Biochemist: The target is the citrate lyase acyl carrier protein from Candidatus Moranbacteria.

Target sequence: MEIIIKIKERKISTILLQNKKEVDFLNIVEEHSLSEKLLPEIDRLIRKNKLKLEDIEKVTVDSDQEDNFTTTRIAKSVANAWNWNLKNKE

Starting minibinder: MTKEEARAELEKALEIIEKVESAGAEFSPETVEKLRKIGEKVMNEYLAEEHPKEDSNTINMVAGLLVAALEYVEEGSIATTKELVKAMIRDLN

In silico complex, binder last:
């Protein structure tokens, strides 16, 4: 299973995919709290679907904002840290 | 170093970043050096040490965030650095 952190029109969503099909999602209500809420929201999405952290094979970012935007940078940093953690476990 | 000490070091970094941000300033070379030293201390004296296996996800996540934060410190990206430091502090809670 995979997670996409989607940023569109200042809305941030975490989307759970199975075989490239969306099966669930959560919206993050406050953009300026992204750093504090993103990892907890990913954890909540995983738990809501009765999954374990290791069931998530990768995290990616789909942003309509350029890489020089703070929100996109935070999301990509979180995704990269997650993917790095998965690589070191396997 | 203990987890509480590592969190305290990151809180020092956050205070520095917030002062620069509220002043509308940019990271000076002295600020970059100070933030770099704090980050390297947390990496070398806490994150790189041996930790119980059950803590490995948290340690690896915080280490990855710290590497990213240090890159943004060097770039001078105040807002991004601030938010990554906040994320690390939260994860060490």

Structural biologist: The structures and changes in binding are all computed predictions, not measurements.

Biochemist: What is your best estimate for the binder mutation G64S: does it strengthen, weaken or preserve binding?

Structural biologist: It weakens it, by this prediction. G64, on binder helix 3, just grazes target A81 and W84. Serine may crowd that spot, but the variant has no reliable placement to confirm it. The starting design stays.

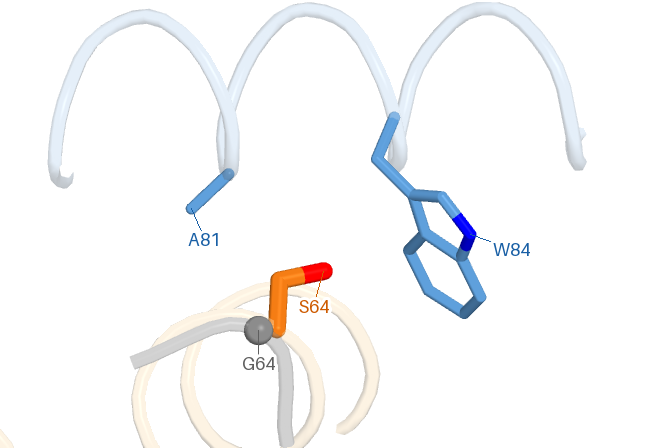
G64S beside target A81 and W84, with the old side chain gray, the new one orange and target residues blue. Here and below, any dashes link polar atoms that lie close in one sampled model; the discussion ignores those that don't recur across predictions.

Biochemist: Does E75A reduce the binder's affinity?

Structural biologist: Yes, predicted affinity decreases. Binder E75, on helix 3, forms a salt bridge with target R73. The variant's contacts are uncertain, but alanine cannot pair with a charge, which probably explains the loss. E75 is kept.

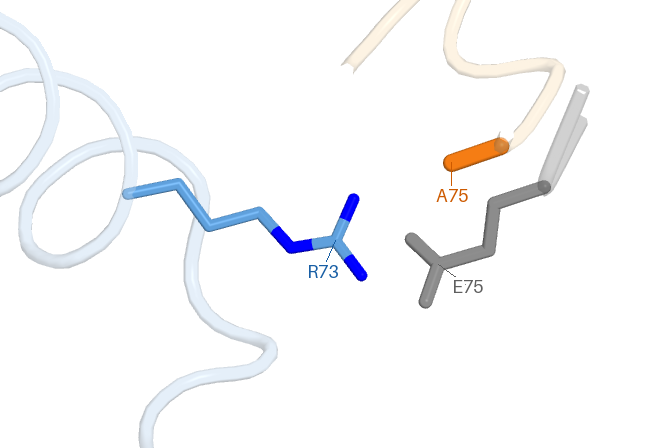
E75A beside target R73.

Biochemist: Is binding enhanced by T80K?

Structural biologist: No, predicted binding is diminished. T80, on binder helix 4, rests against target R73. Lysine would bring a long, positive side chain near that arginine, so repulsion or crowding is plausible, though the bound arrangement is unclear. Threonine stays.

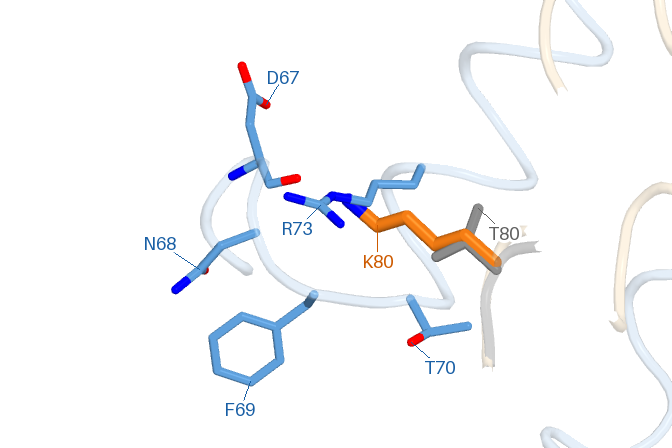
T80K laid onto the earlier design's pose, near target F69, T70 and R73.

Biochemist: Up, down or flat: binding after L84V+K86L+R90A?

Structural biologist: Down, as modelled, so the set is dropped. On binder helix 4, L84 contacts target S77, and K86 contacts target E36. Binder R90 lies against target E36 and P40 and hydrogen bonds to the E36 backbone. Removing positive charges near a glutamate may hurt, but the variant cannot be placed reliably and no mutation is isolated.

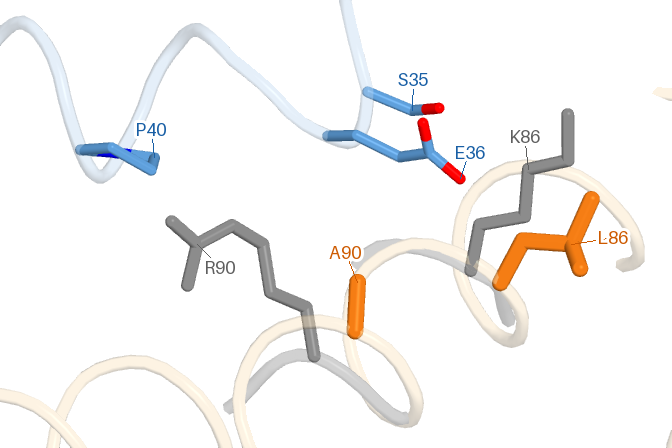
R90A and K86L near target S35, E36 and P40.

Biochemist: Is N60E+E75P+E83D a stronger or weaker binder than the best design so far?

Structural biologist: A weaker one, by prediction. Binder N60 touches target W84 and hydrogen bonds to N85, while binder E83 touches target I74 and hydrogen bonds to S35. The new contacts are unresolved. Glutamate lacks asparagine's donor group, aspartate shortens the reach, and proline removes the charge facing target R73 and may distort the helix. Any could contribute, and none is kept.

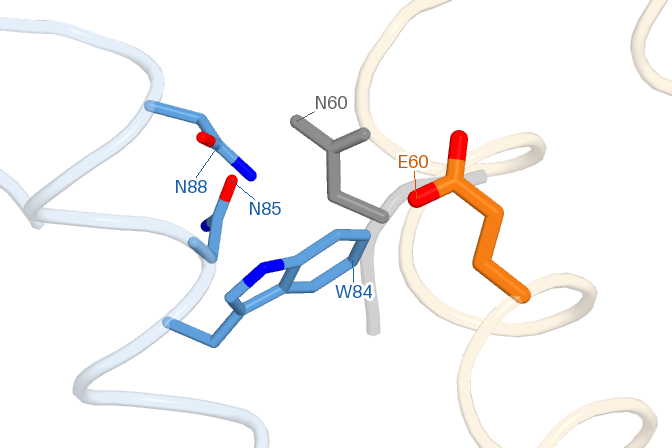
N60E laid onto the earlier design's pose, near target W84, N85 and N88.

Biochemist: Would you estimate that S77K+R90E strengthens, weakens or preserves binding?

Structural biologist: Weakens, by the computed estimate. The binder's S77, in a loop, hydrogen bonds to target R73, and its R90 meets target E36. Both mutations would put like charges together, a plausible cause, although there is no dependable model of this complex. The start is still the best design so far.

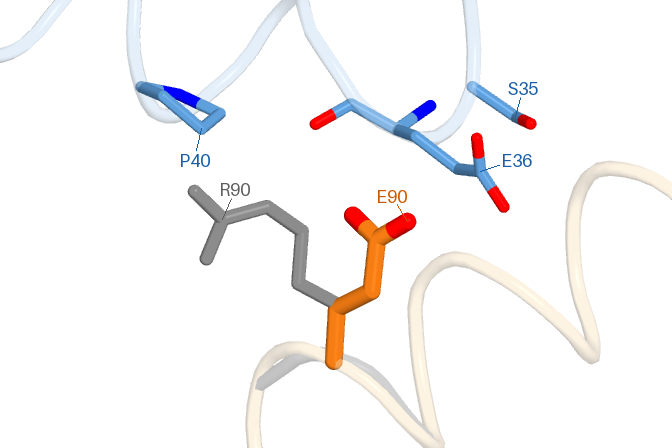
R90E laid onto the earlier design's pose, near target S35, E36 and P40.

Biochemist: Does A87M reduce affinity?

Structural biologist: No, predicted affinity increases. Alanine on binder helix 4 reaches only target S35, whereas methionine also reaches L39 and V78. Its flexible, nonpolar side chain probably fills hydrophobic space that alanine leaves open. Binder K86 loses its contact with target E36, but A87M is carried forward.

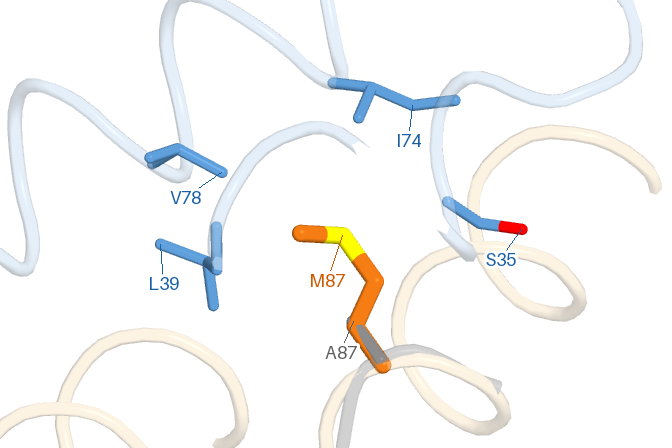
A87M among target S35, L39, I74 and V78.

Biochemist: With M87 in place, does T80G enhance binding?

Structural biologist: No, it greatly diminishes predicted binding and is discarded. Glycine removes the side chain lying against target R73 and may loosen helix 4, though how this variant sits is uncertain. Since lysine also loses here, the position seems to suit a compact, uncharged side chain.

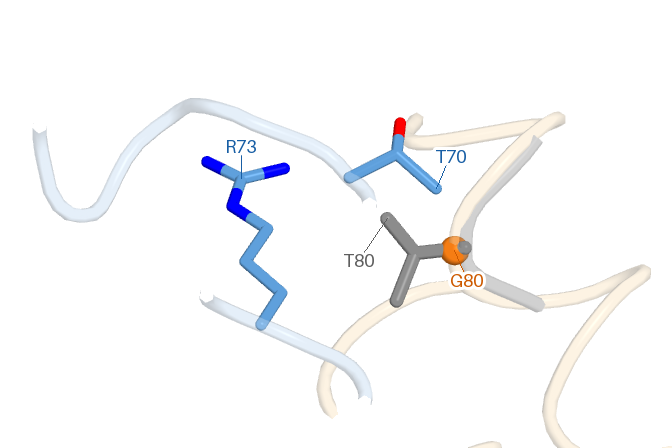
T80G laid onto the earlier design's pose, near target T70 and R73.

Biochemist: After L65W+E83W+L84Y, is binding up, down or flat?

Structural biologist: Far down in the prediction, so none is retained. Binder L65 sits against target V78 and A81, binder E83 against target S35 and I74, and binder L84 against target S77. Bulky aromatic rings may overfill this closely fitted surface, but no trustworthy arrangement emerges, and the step cannot separate their effects.

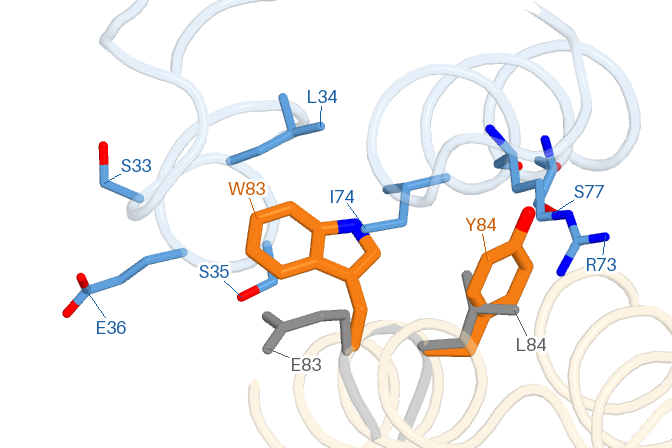
E83W and L84Y laid onto the earlier design's pose, near target S35, R73, I74 and S77.

Biochemist: Which describes E75R better, a stronger binder than the best design so far or a weaker one?

Structural biologist: A much weaker one, as computed. Its contacts cannot be assigned, but arginine would turn the salt bridge with target R73 into a meeting of positive charges. Together with E75A, this suggests that the negative charge matters. Glutamate stays.

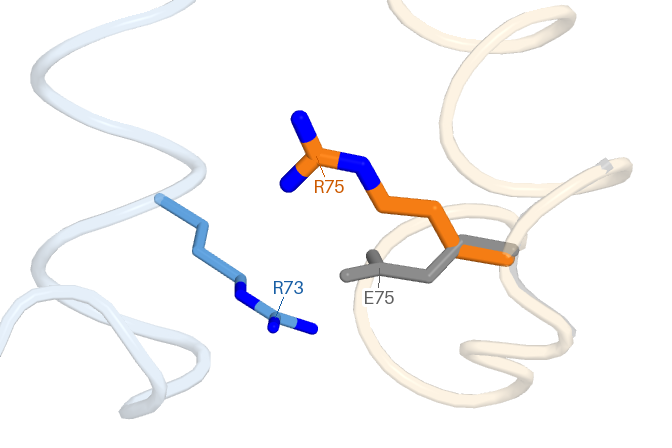
E75R laid onto the earlier design's pose, beside target R73.

Biochemist: What is your estimate for A63Q: is binding strengthened, weakened or preserved?

Structural biologist: Strengthened, by this prediction, and Q63 is carried forward. Alanine on binder helix 3 lies against target W84, while glutamine only brushes it. These contacts don't explain the gain.

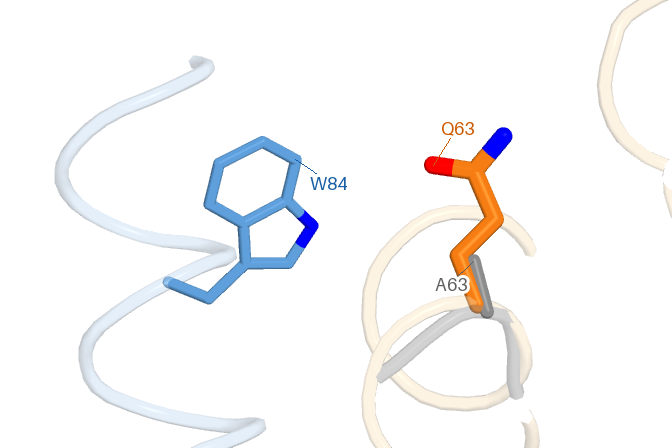
A63Q beside target W84.

Biochemist: Does A68D+S77D lower affinity?

Structural biologist: No, modelled affinity rises, and both are kept. On binder helix 3, A68 hardly reaches target S77, but D68 rests against it and forms a hydrogen bond. In the binder's loop, D77 replaces serine's hydrogen bond to target R73 with a salt bridge. Binder L65 also gains contact with target S77. Each aspartate seems to find a suitable partner, a hydroxyl or a positive charge, but their shares of the gain are unknown.

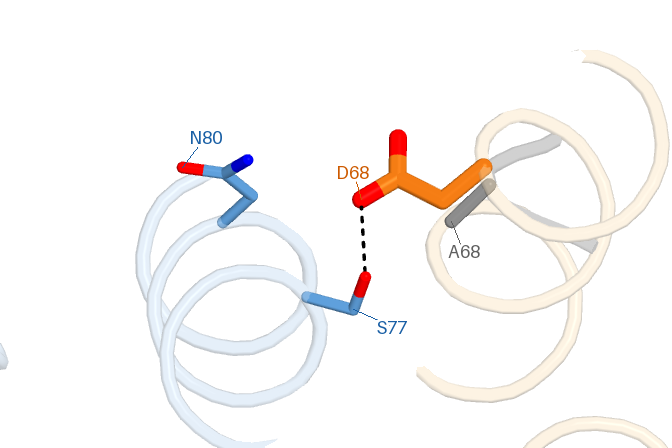
A68D beside target S77 and N80.

Biochemist: Is binding enhanced by N57Y+D68T+E75Q?

Structural biologist: No, it is predicted to be sharply diminished. On binder helix 3, N57 hydrogen bonds to target N85 and K89. Tyrosine keeps contact with target L53, adds W82 and has a backbone hydrogen bond with N85, but loses the bond to K89. Binder T68 touches target S77 without hydrogen bonding, and binder Q75 only skims target R73. The lost polar interactions together probably outweigh the added packing, which includes binder Q63 on target W84 and binder D77 on target R73. The set is dropped.

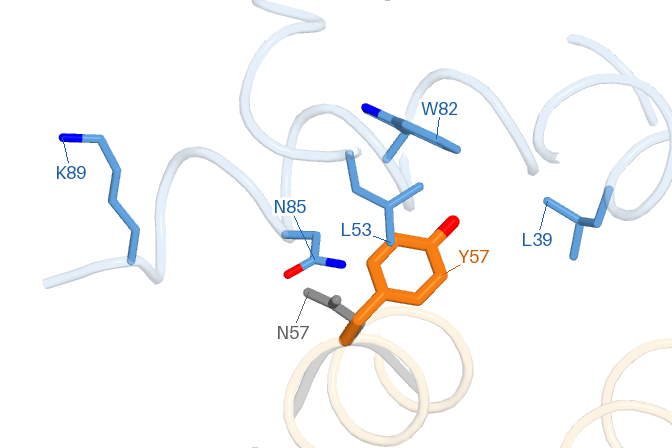
N57Y among target L53, W82, N85 and K89.

Biochemist: Up, down or flat after M61S+A79S+M87A?

Structural biologist: Steeply down, as modelled, so these are left behind. Binder M61 nestles against target L39, A81 and W82, and binder M87 against target S35, L39 and V78. Binder A79 scarcely meets target T70. The variant's placement is uncertain, but shortening both methionines probably uncovers the hydrophobic patch. Only position 87 has separate support, from the A87M step.

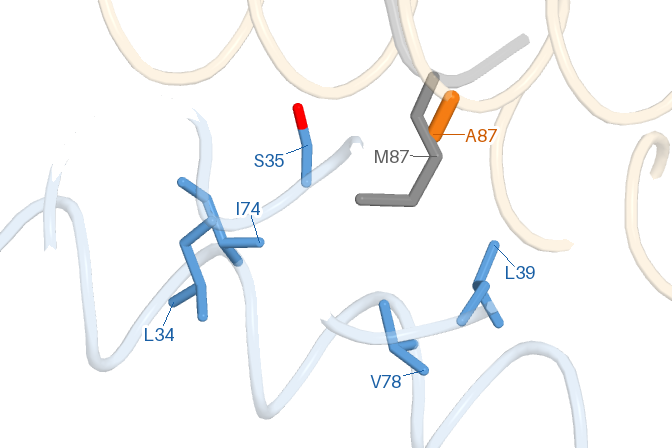
M87A near target S35, L39 and V78.

Biochemist: Is S56E+L84I+D91L stronger or weaker than the best design so far?

Structural biologist: A stronger binder, by prediction, and all three are carried forward. On binder helix 3, S56 only grazes target N85, whereas E56 lies against target K89, an opposite charge. On helix 4, isoleucine shifts position 84's contact from target S77 to I74, and L91 settles against target L39, which aspartate hardly touches. Binder Y72 gains a hydrogen bond to target S77, while binder L65 loses target V78. Better matching of charged and nonpolar surfaces may explain the gain, with no single mutation taking the credit.

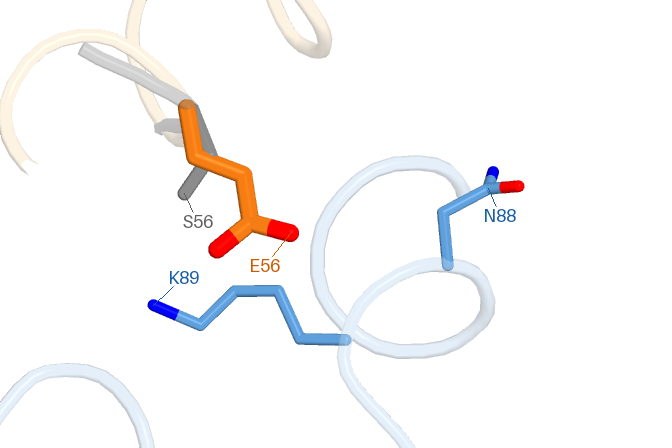
S56E near target N88 and K89.

Biochemist: Do you expect N57L to strengthen, weaken or preserve binding?

Structural biologist: To weaken it greatly, by this prediction, so N57 stays. Leucine keeps asparagine's packing against target L53 and N85 but cannot make its hydrogen bonds to N85 and K89. The side chains are similar in size, so the amide is probably what matters, which also fits the step containing N57Y.

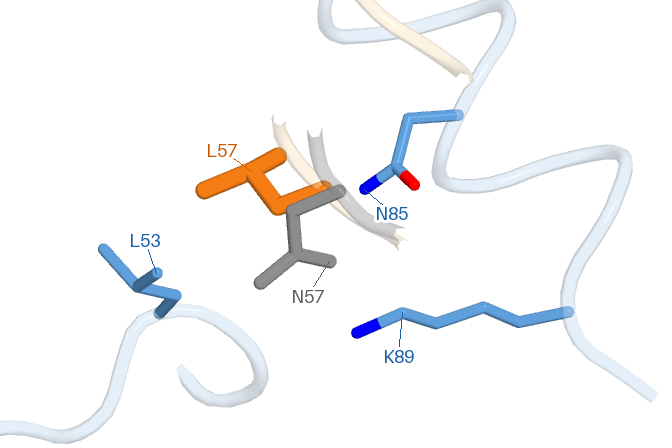
N57L beside target L53, N85 and K89.

Biochemist: Which design is best overall?

Structural biologist: The one carrying S56E+A63Q+A68D+S77D+L84I+A87M+D91L. It is predicted to bind far better than the start, and its interface is modelled with confidence.

Its sequence: MTKEEARAELEKALEIIEKVESAGAEFSPETVEKLRKIGEKVMNEYLAEEHPKEDENTINMVQGLLVDALEYVEEGDIATTKEIVKMMIRLLN

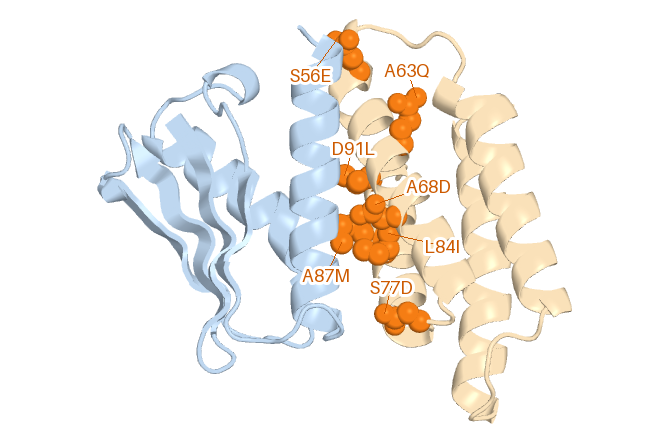
The whole final complex, with the target pale blue, the binder pale orange and side chains that differ from the start as orange spheres.

Biochemist: What does this target want from a binder?

Structural biologist: The predictions favor a nonpolar core on binder helices 3 and 4, with well-matched polar groups around it. Binder M61, L65, I84, M87 and L91 cover target L39, I74, V78, A81 and W82, a surface that seems to suit methionine and branched aliphatic side chains.

Around target R73, they favor acidic residues at binder positions 75 and 77, with a compact threonine at 80. They also favor hydrogen bonding partners: binder D68 for target S77 and N80, binder Y72 for target S77, and binder E83 for target S35. Binder N57 supplies an amide for target N85 and K89, supported by binder N60 and E56, and in the final model binder Q63 hydrogen bonds to target W84. Evidence is most direct at binder positions 57, 63, 64, 75, 80 and 87, where mutations appear alone.

The predictions argue against positive charges facing target R73, trading hydrogen bonds for packing at binder position 57, and replacing binder G64 with serine or T80 with glycine. From combined mutations, they also disfavor shrinking the methionines or loading the core with several large aromatic rings.